# Substitutions in a nanobody against a PqqD family protein

The target was a PqqD family protein from a Clostridiales bacterium.

Target sequence: MKIKNGFILSRVGDDMVAVATGELSGEFSNLIVLNSVGTFLWEKLSAEGGADAESLASAVLEEYEIDEKTARADISVFLDRLSAAGILEN

Starting nanobody, numbered sequentially along the chain: EVQLVESGGGLVQPGGSLRLSCAASGRTSGIVRVGWFRQAPGKGRELVASILWNGDHTYYPDSVEGRFTISRDNAKRMVYLQMNSLRAEDTAVYYCAAKVLLDAGRVKTYWGQGTQVTVSS

All structures and binding outcomes below came from computation rather than measurement.

## Trial 1: Ile31Lys/Val32Phe

The predicted outcome of Ile31Lys/Val32Phe was a loss of affinity. In the binder's CDR1 loop, Val32 had rested against target Val12 and Leu31, while Ile31 had grazed target Val12. The variant could not be placed confidently, so a poor fit of charge or bulk against this hydrophobic patch was only a possible explanation. The starting design remained the incumbent.

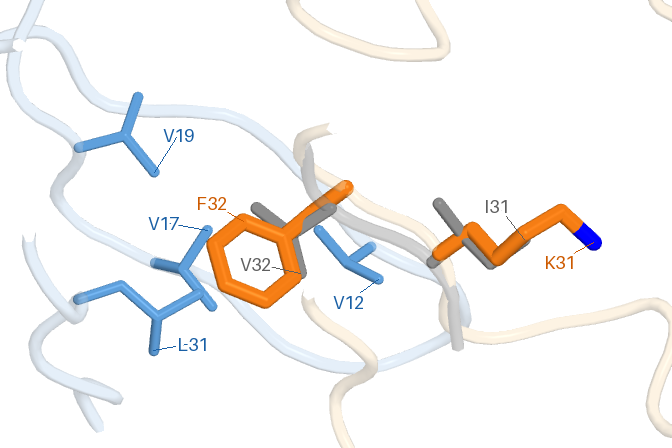
Ile31Lys/Val32Phe with target Val12, Val17, Val19 and Leu31, showing old side chains in gray, new ones in orange and target residues in blue. Each close-up shows one of several predicted models, with close polar atoms joined by dashes; some don't hold up in repeat predictions, and the text doesn't count them.

## Trial 2: Val32Ile/Gly55Glu

Val32Ile/Gly55Glu was predicted to bind better. Binder Ile32, one carbon larger than valine, kept the old contacts and also reached target Val17. In CDR2, where Gly55 had made no steady contact, Glu55 lay against target Ile8 and Ser10 and hydrogen-bonded to the serine. Fuller hydrophobic packing, the new bond or both may have helped. Both substitutions were carried forward.

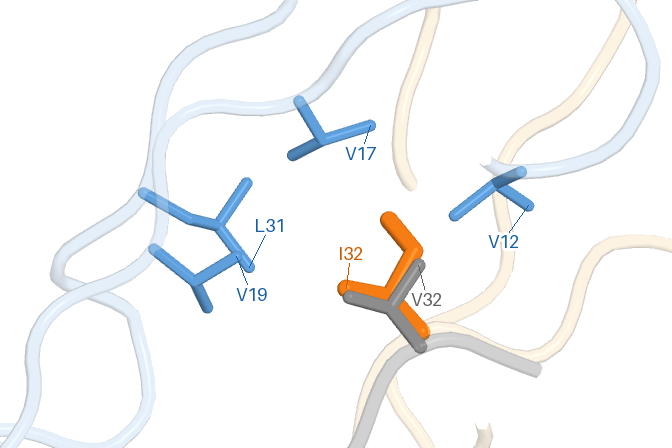
Val32Ile with target Val12, Val17, Val19 and Leu31.

## Trial 3: Arg33Ser/Glu55Asp

The computed effect of Arg33Ser/Glu55Asp on binding was unfavorable. Binder Arg33, in CDR1, had pressed against target Phe28 and hydrogen-bonded to its backbone, but serine scarcely reached it. Binder Asp55 kept target Ile8 but lost Ser10. Both replacements were probably too short for their partners.

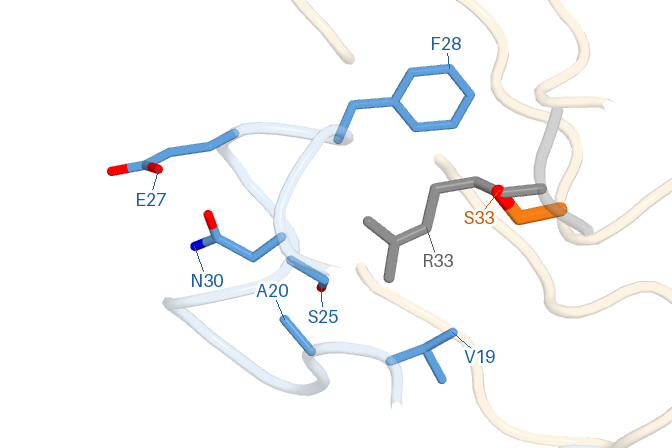
Arg33Ser with target residues including Val19, Ala20 and Phe28.

## Trial 4: Arg33Tyr/Asn54Arg

Carrying Arg33Tyr/Asn54Arg, the binder was impaired in predicted binding relative to the incumbent. Its Tyr33 preserved both interactions with target Phe28 and added Val19. In CDR2, however, Arg54 made only glancing contacts where Asn54 had hydrogen-bonded to the backbone of target Arg11. Binder Ile32, Ser50 and Glu55 also lost some packing, and the losses apparently outweighed gains elsewhere.

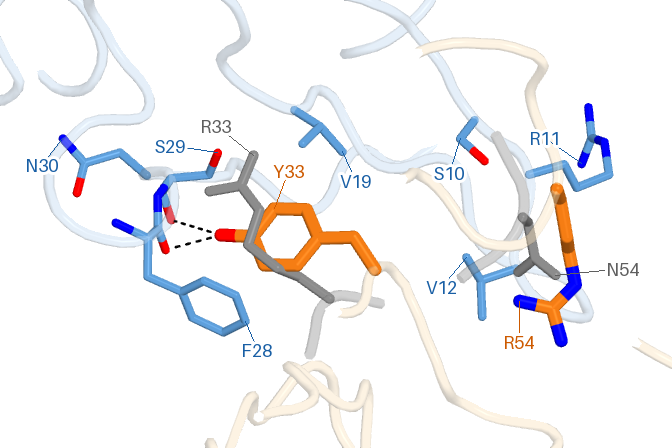
Arg33Tyr/Asn54Arg with target residues including Arg11, Val19 and Phe28.

## Trial 5: Ser50Asn/Lys99Tyr

With Ser50Asn/Lys99Tyr in the binder, modelled binding worsened. Asn50, in CDR2, stayed against target Phe28 and added a hydrogen bond to the backbone of target Ser25. Tyr99, in CDR3, still met target Phe28 and Ser29 but lacked lysine's hydrogen bond to Ser29 and its contact with target Leu31. A flexible chain with a polar tip may have suited this mixed surface better than a ring.

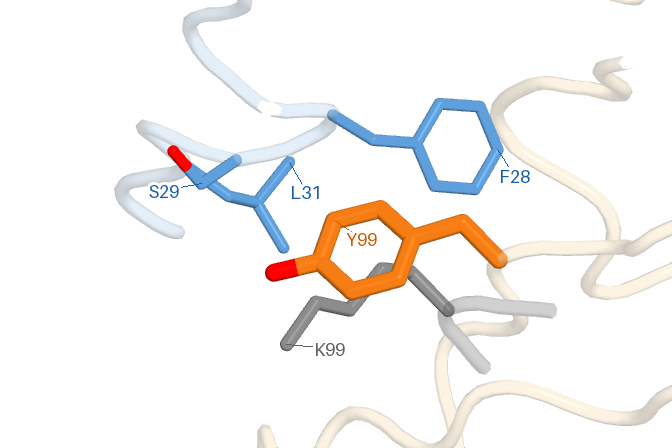
Lys99Tyr with target Phe28, Ser29 and Leu31.

## Trial 6: Gly35Arg/Lys99Leu

For Gly35Arg/Lys99Leu, the prediction was a loss of affinity. Binder Gly35, in CDR1, had only brushed target Phe28; arginine packed there and hydrogen-bonded to the backbone of target Ser25, Gly26 and Glu27. Yet binder Leu99 held none of lysine's contacts, and binder Arg33 lost its grip on Phe28. The new bonds seemingly could not repay those losses.

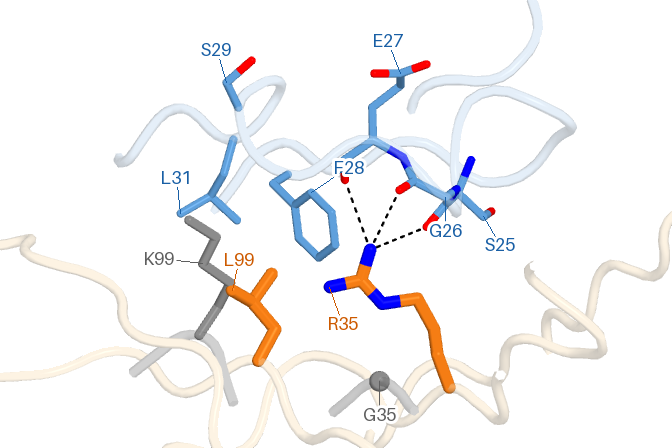
Gly35Arg/Lys99Leu with target Ser25 through Ser29 and Leu31.

## Trial 7: Leu52Asn/Tyr59Arg

Leu52Asn/Tyr59Arg was predicted to bind far worse. In CDR2, Leu52 had covered target Ile8 and Val19, and Tyr59 had lain over target Ser25 and Gly26. No reliable pose emerged. Losing a hydrophobic side chain and a flat ring plausibly removed packing at both sites.

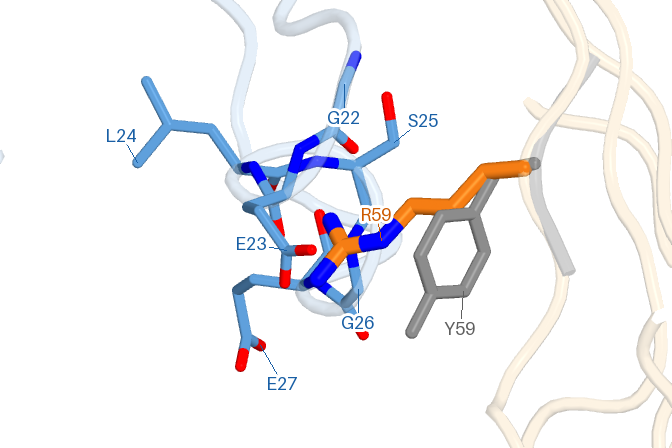
Tyr59Arg laid onto the earlier design's pose, with target Gly22 through Glu27.

## Trial 8: Tyr59His/Ala98Tyr

Tyr59His/Ala98Tyr had an unfavorable effect on computed binding. Binder His59 hydrogen-bonded to target Ser25 and the backbone of target Gly22, but no longer covered Gly26. In CDR3, Tyr98 found no steady partner where alanine had grazed target Phe28. Binder Lys99 lost its hydrogen bond and Val107 its packing, suggesting that this loop had been disturbed.

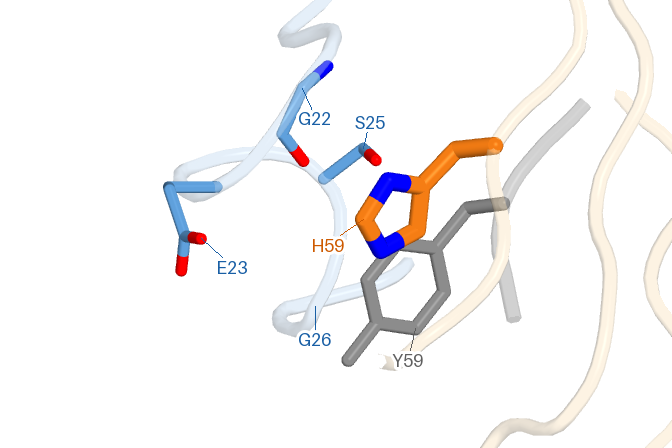
Tyr59His with target Gly22, Glu23, Ser25 and Gly26.

## Trial 9: Gly30Gln/Val107Leu

Carrying Gly30Gln/Val107Leu, the binder was expected to bind less well than the incumbent. Its CDR1 position 30 remained at the fringe of the interface. In CDR3, Leu107 kept valine's contact with target Leu31 and added target Val33, but Lys99 lost its own contact with Leu31. The larger side chain may have displaced the lysine.

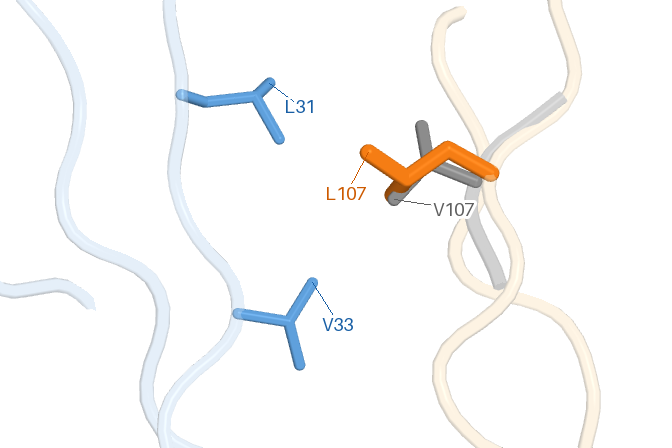
Val107Leu with target Leu31 and Val33.

## Trial 10: Ser29Ile/Ile32Arg

With Ser29Ile/Ile32Arg in the binder's CDR1, predicted binding worsened greatly. Binder Ser29 had hardly met the target, whereas Ile32 had sat among target Val12, Val17 and Leu31. Burying a charge there would be costly, although the lack of a dependable pose left this an inference.

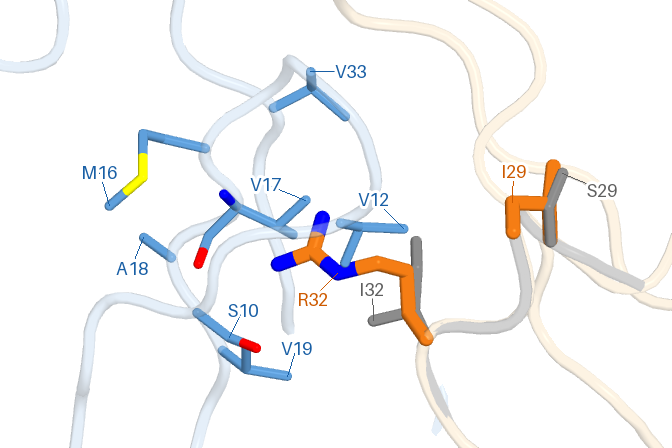
Ser29Ile/Ile32Arg laid onto the earlier design's pose, with target residues including Val12, Val17 and Val19.

## Trial 11: Arg33Lys/Asn54Trp

The predicted outcome of Arg33Lys/Asn54Trp was a gain of affinity. Binder Lys33 reproduced arginine's packing and backbone hydrogen bond at target Phe28. Binder Trp54 exchanged asparagine's bond to the target Arg11 backbone for packing against target Val12. A broad ring suits such a hydrophobic partner, but neither substitution was tested alone. Both passed into the new incumbent.

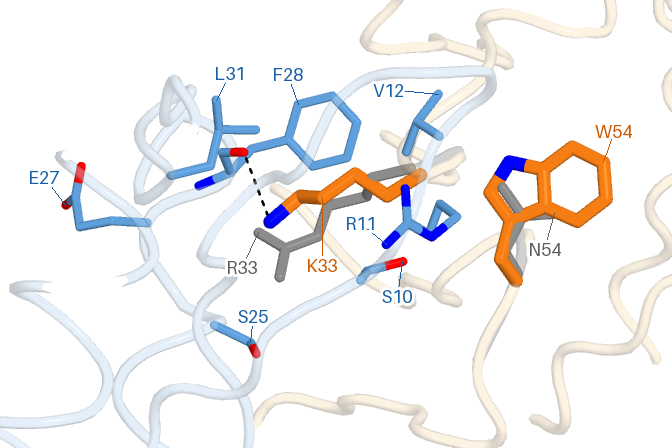
Arg33Lys/Asn54Trp with target residues including Arg11, Val12 and Phe28.

## Trial 12: Trp54Asp/Tyr59Thr

Trp54Asp/Tyr59Thr was predicted to bind far worse. Two CDR2 rings that had covered target Val12, Ser25 and Gly26 gave way to small polar groups that merely skimmed the surface. Binder Glu55 also lost its hydrogen bond, and framework Leu47 left target Gly26, suggesting that the rings had helped seat their neighbors.

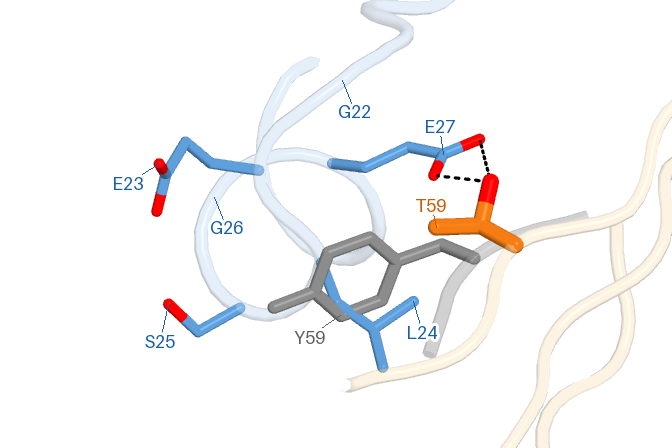
Tyr59Thr with target Gly22 through Glu27.

## Trial 13: Val34Tyr/Trp54Gln

The modelled effect of Val34Tyr/Trp54Gln on binding was strongly unfavorable. Binder position 34, in CDR1, scarcely touched target Phe28 with either side chain, while binder Gln54 lost tryptophan's packing against target Val12. That loss was a likely contributor, though tyrosine might also have strained the nanobody's fold.

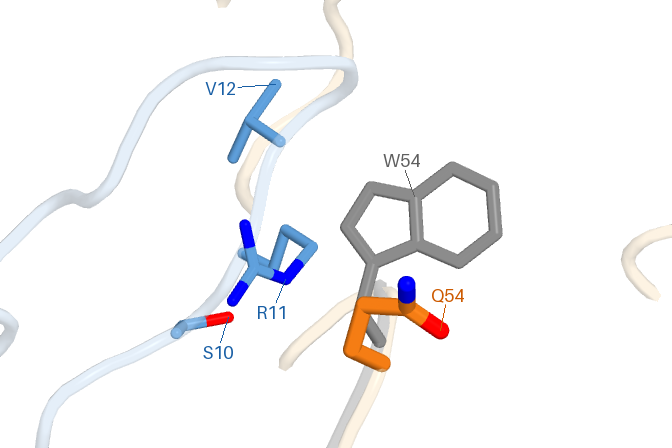
Trp54Gln with target Ser10, Arg11 and Val12.

## Trial 14: Tyr59Arg/Thr109Leu

Carrying Tyr59Arg/Thr109Leu, the binder was severely impaired in predicted binding. Its Thr109, in CDR3, had only brushed target Phe28, whereas Tyr59 had covered target Ser25 and Gly26. As in trial 7, no convincing pose was found, which cast suspicion on the shared arginine without isolating it.

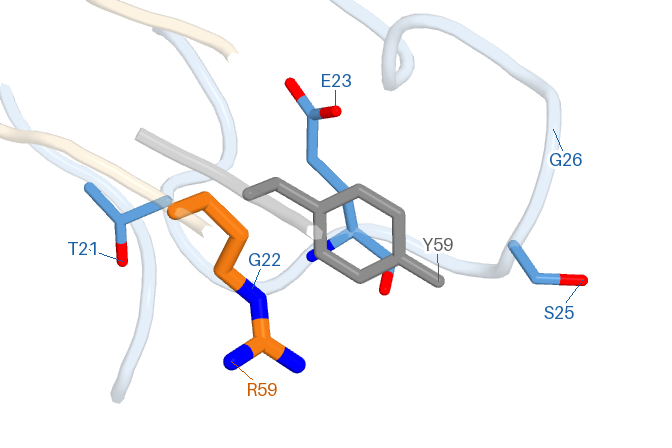
Tyr59Arg with target Thr21, Gly22, Glu23, Ser25 and Gly26.

## Trial 15: Ala97Leu/Gly105Leu

With Ala97Leu/Gly105Leu in CDR3, computed binding worsened sharply. Binder Leu97 met target Phe28 as alanine had, and Leu105 lost glycine's faint contact with target Val33. Binder Lys99 also lost its hydrogen bond to target Ser29. These modest changes did not explain so large a decline.

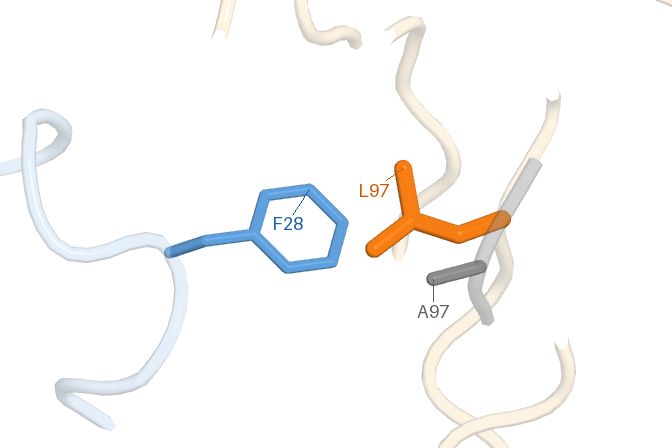
Ala97Leu with target Phe28.

## Trial 16: Ile32Leu/Gly35Tyr

For Ile32Leu/Gly35Tyr, the prediction was a large loss of affinity. The variant could not be positioned reliably. Leucine's different branching may have fitted target Val12, Val17 and Leu31 poorly, or tyrosine may have crowded target Phe28 where the binder's glycine had left room.

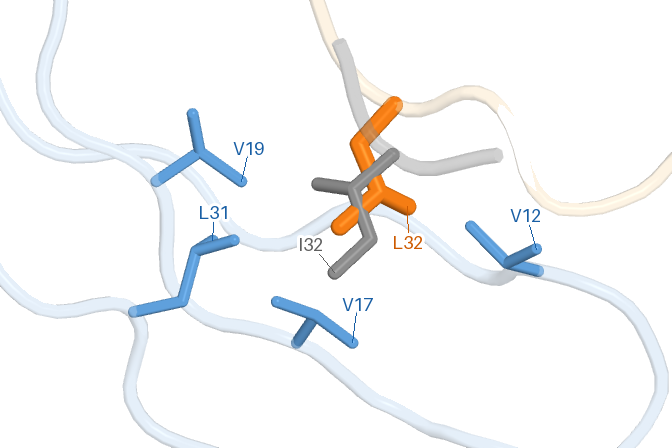
Ile32Leu with target Val12, Val17, Val19 and Leu31.

## Val32Ile/Arg33Lys/Asn54Trp/Gly55Glu and what the target wanted

The best design was the incumbent from trial 11. It was predicted to bind far better than the starting nanobody, with moderate confidence in the modelled interface.

Final sequence: EVQLVESGGGLVQPGGSLRLSCAASGRTSGIIKVGWFRQAPGKGRELVASILWWEDHTYYPDSVEGRFTISRDNAKRMVYLQMNSLRAEDTAVYYCAAKVLLDAGRVKTYWGQGTQVTVSS

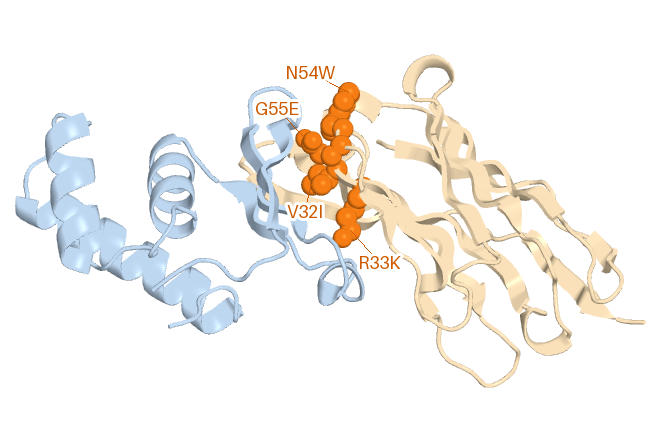
The final complex, with the target pale blue, the binder pale orange and side chains that differ from the start as orange spheres.

The predictions favored hydrophobic cover for the target's strands: binder Ile32 against Val12, Val17 and Leu31, binder Trp54 against Val12, and binder Leu52 against Ile8 and Val19, supported by the binder's His57, Leu101 and Val107. At binder position 55, glutamate reached target Ser10 where aspartate did not.

Around target Phe28, they favored long, flexible hydrogen-bond donors at binder positions 33 and 99, alongside framework Phe37 and the binder's small Gly35, Ser50 and Ala97. Binder Tyr59 was the preferred cover for target Ser25 and Gly26 in the helix.

They disfavored charge or an aromatic ring at binder position 32, added bulk around target Phe28, and replacement of binder Trp54, Tyr59 or Lys99, even when new hydrogen bonds formed. Because every trial paired two substitutions, each preference at a single position remained an inference.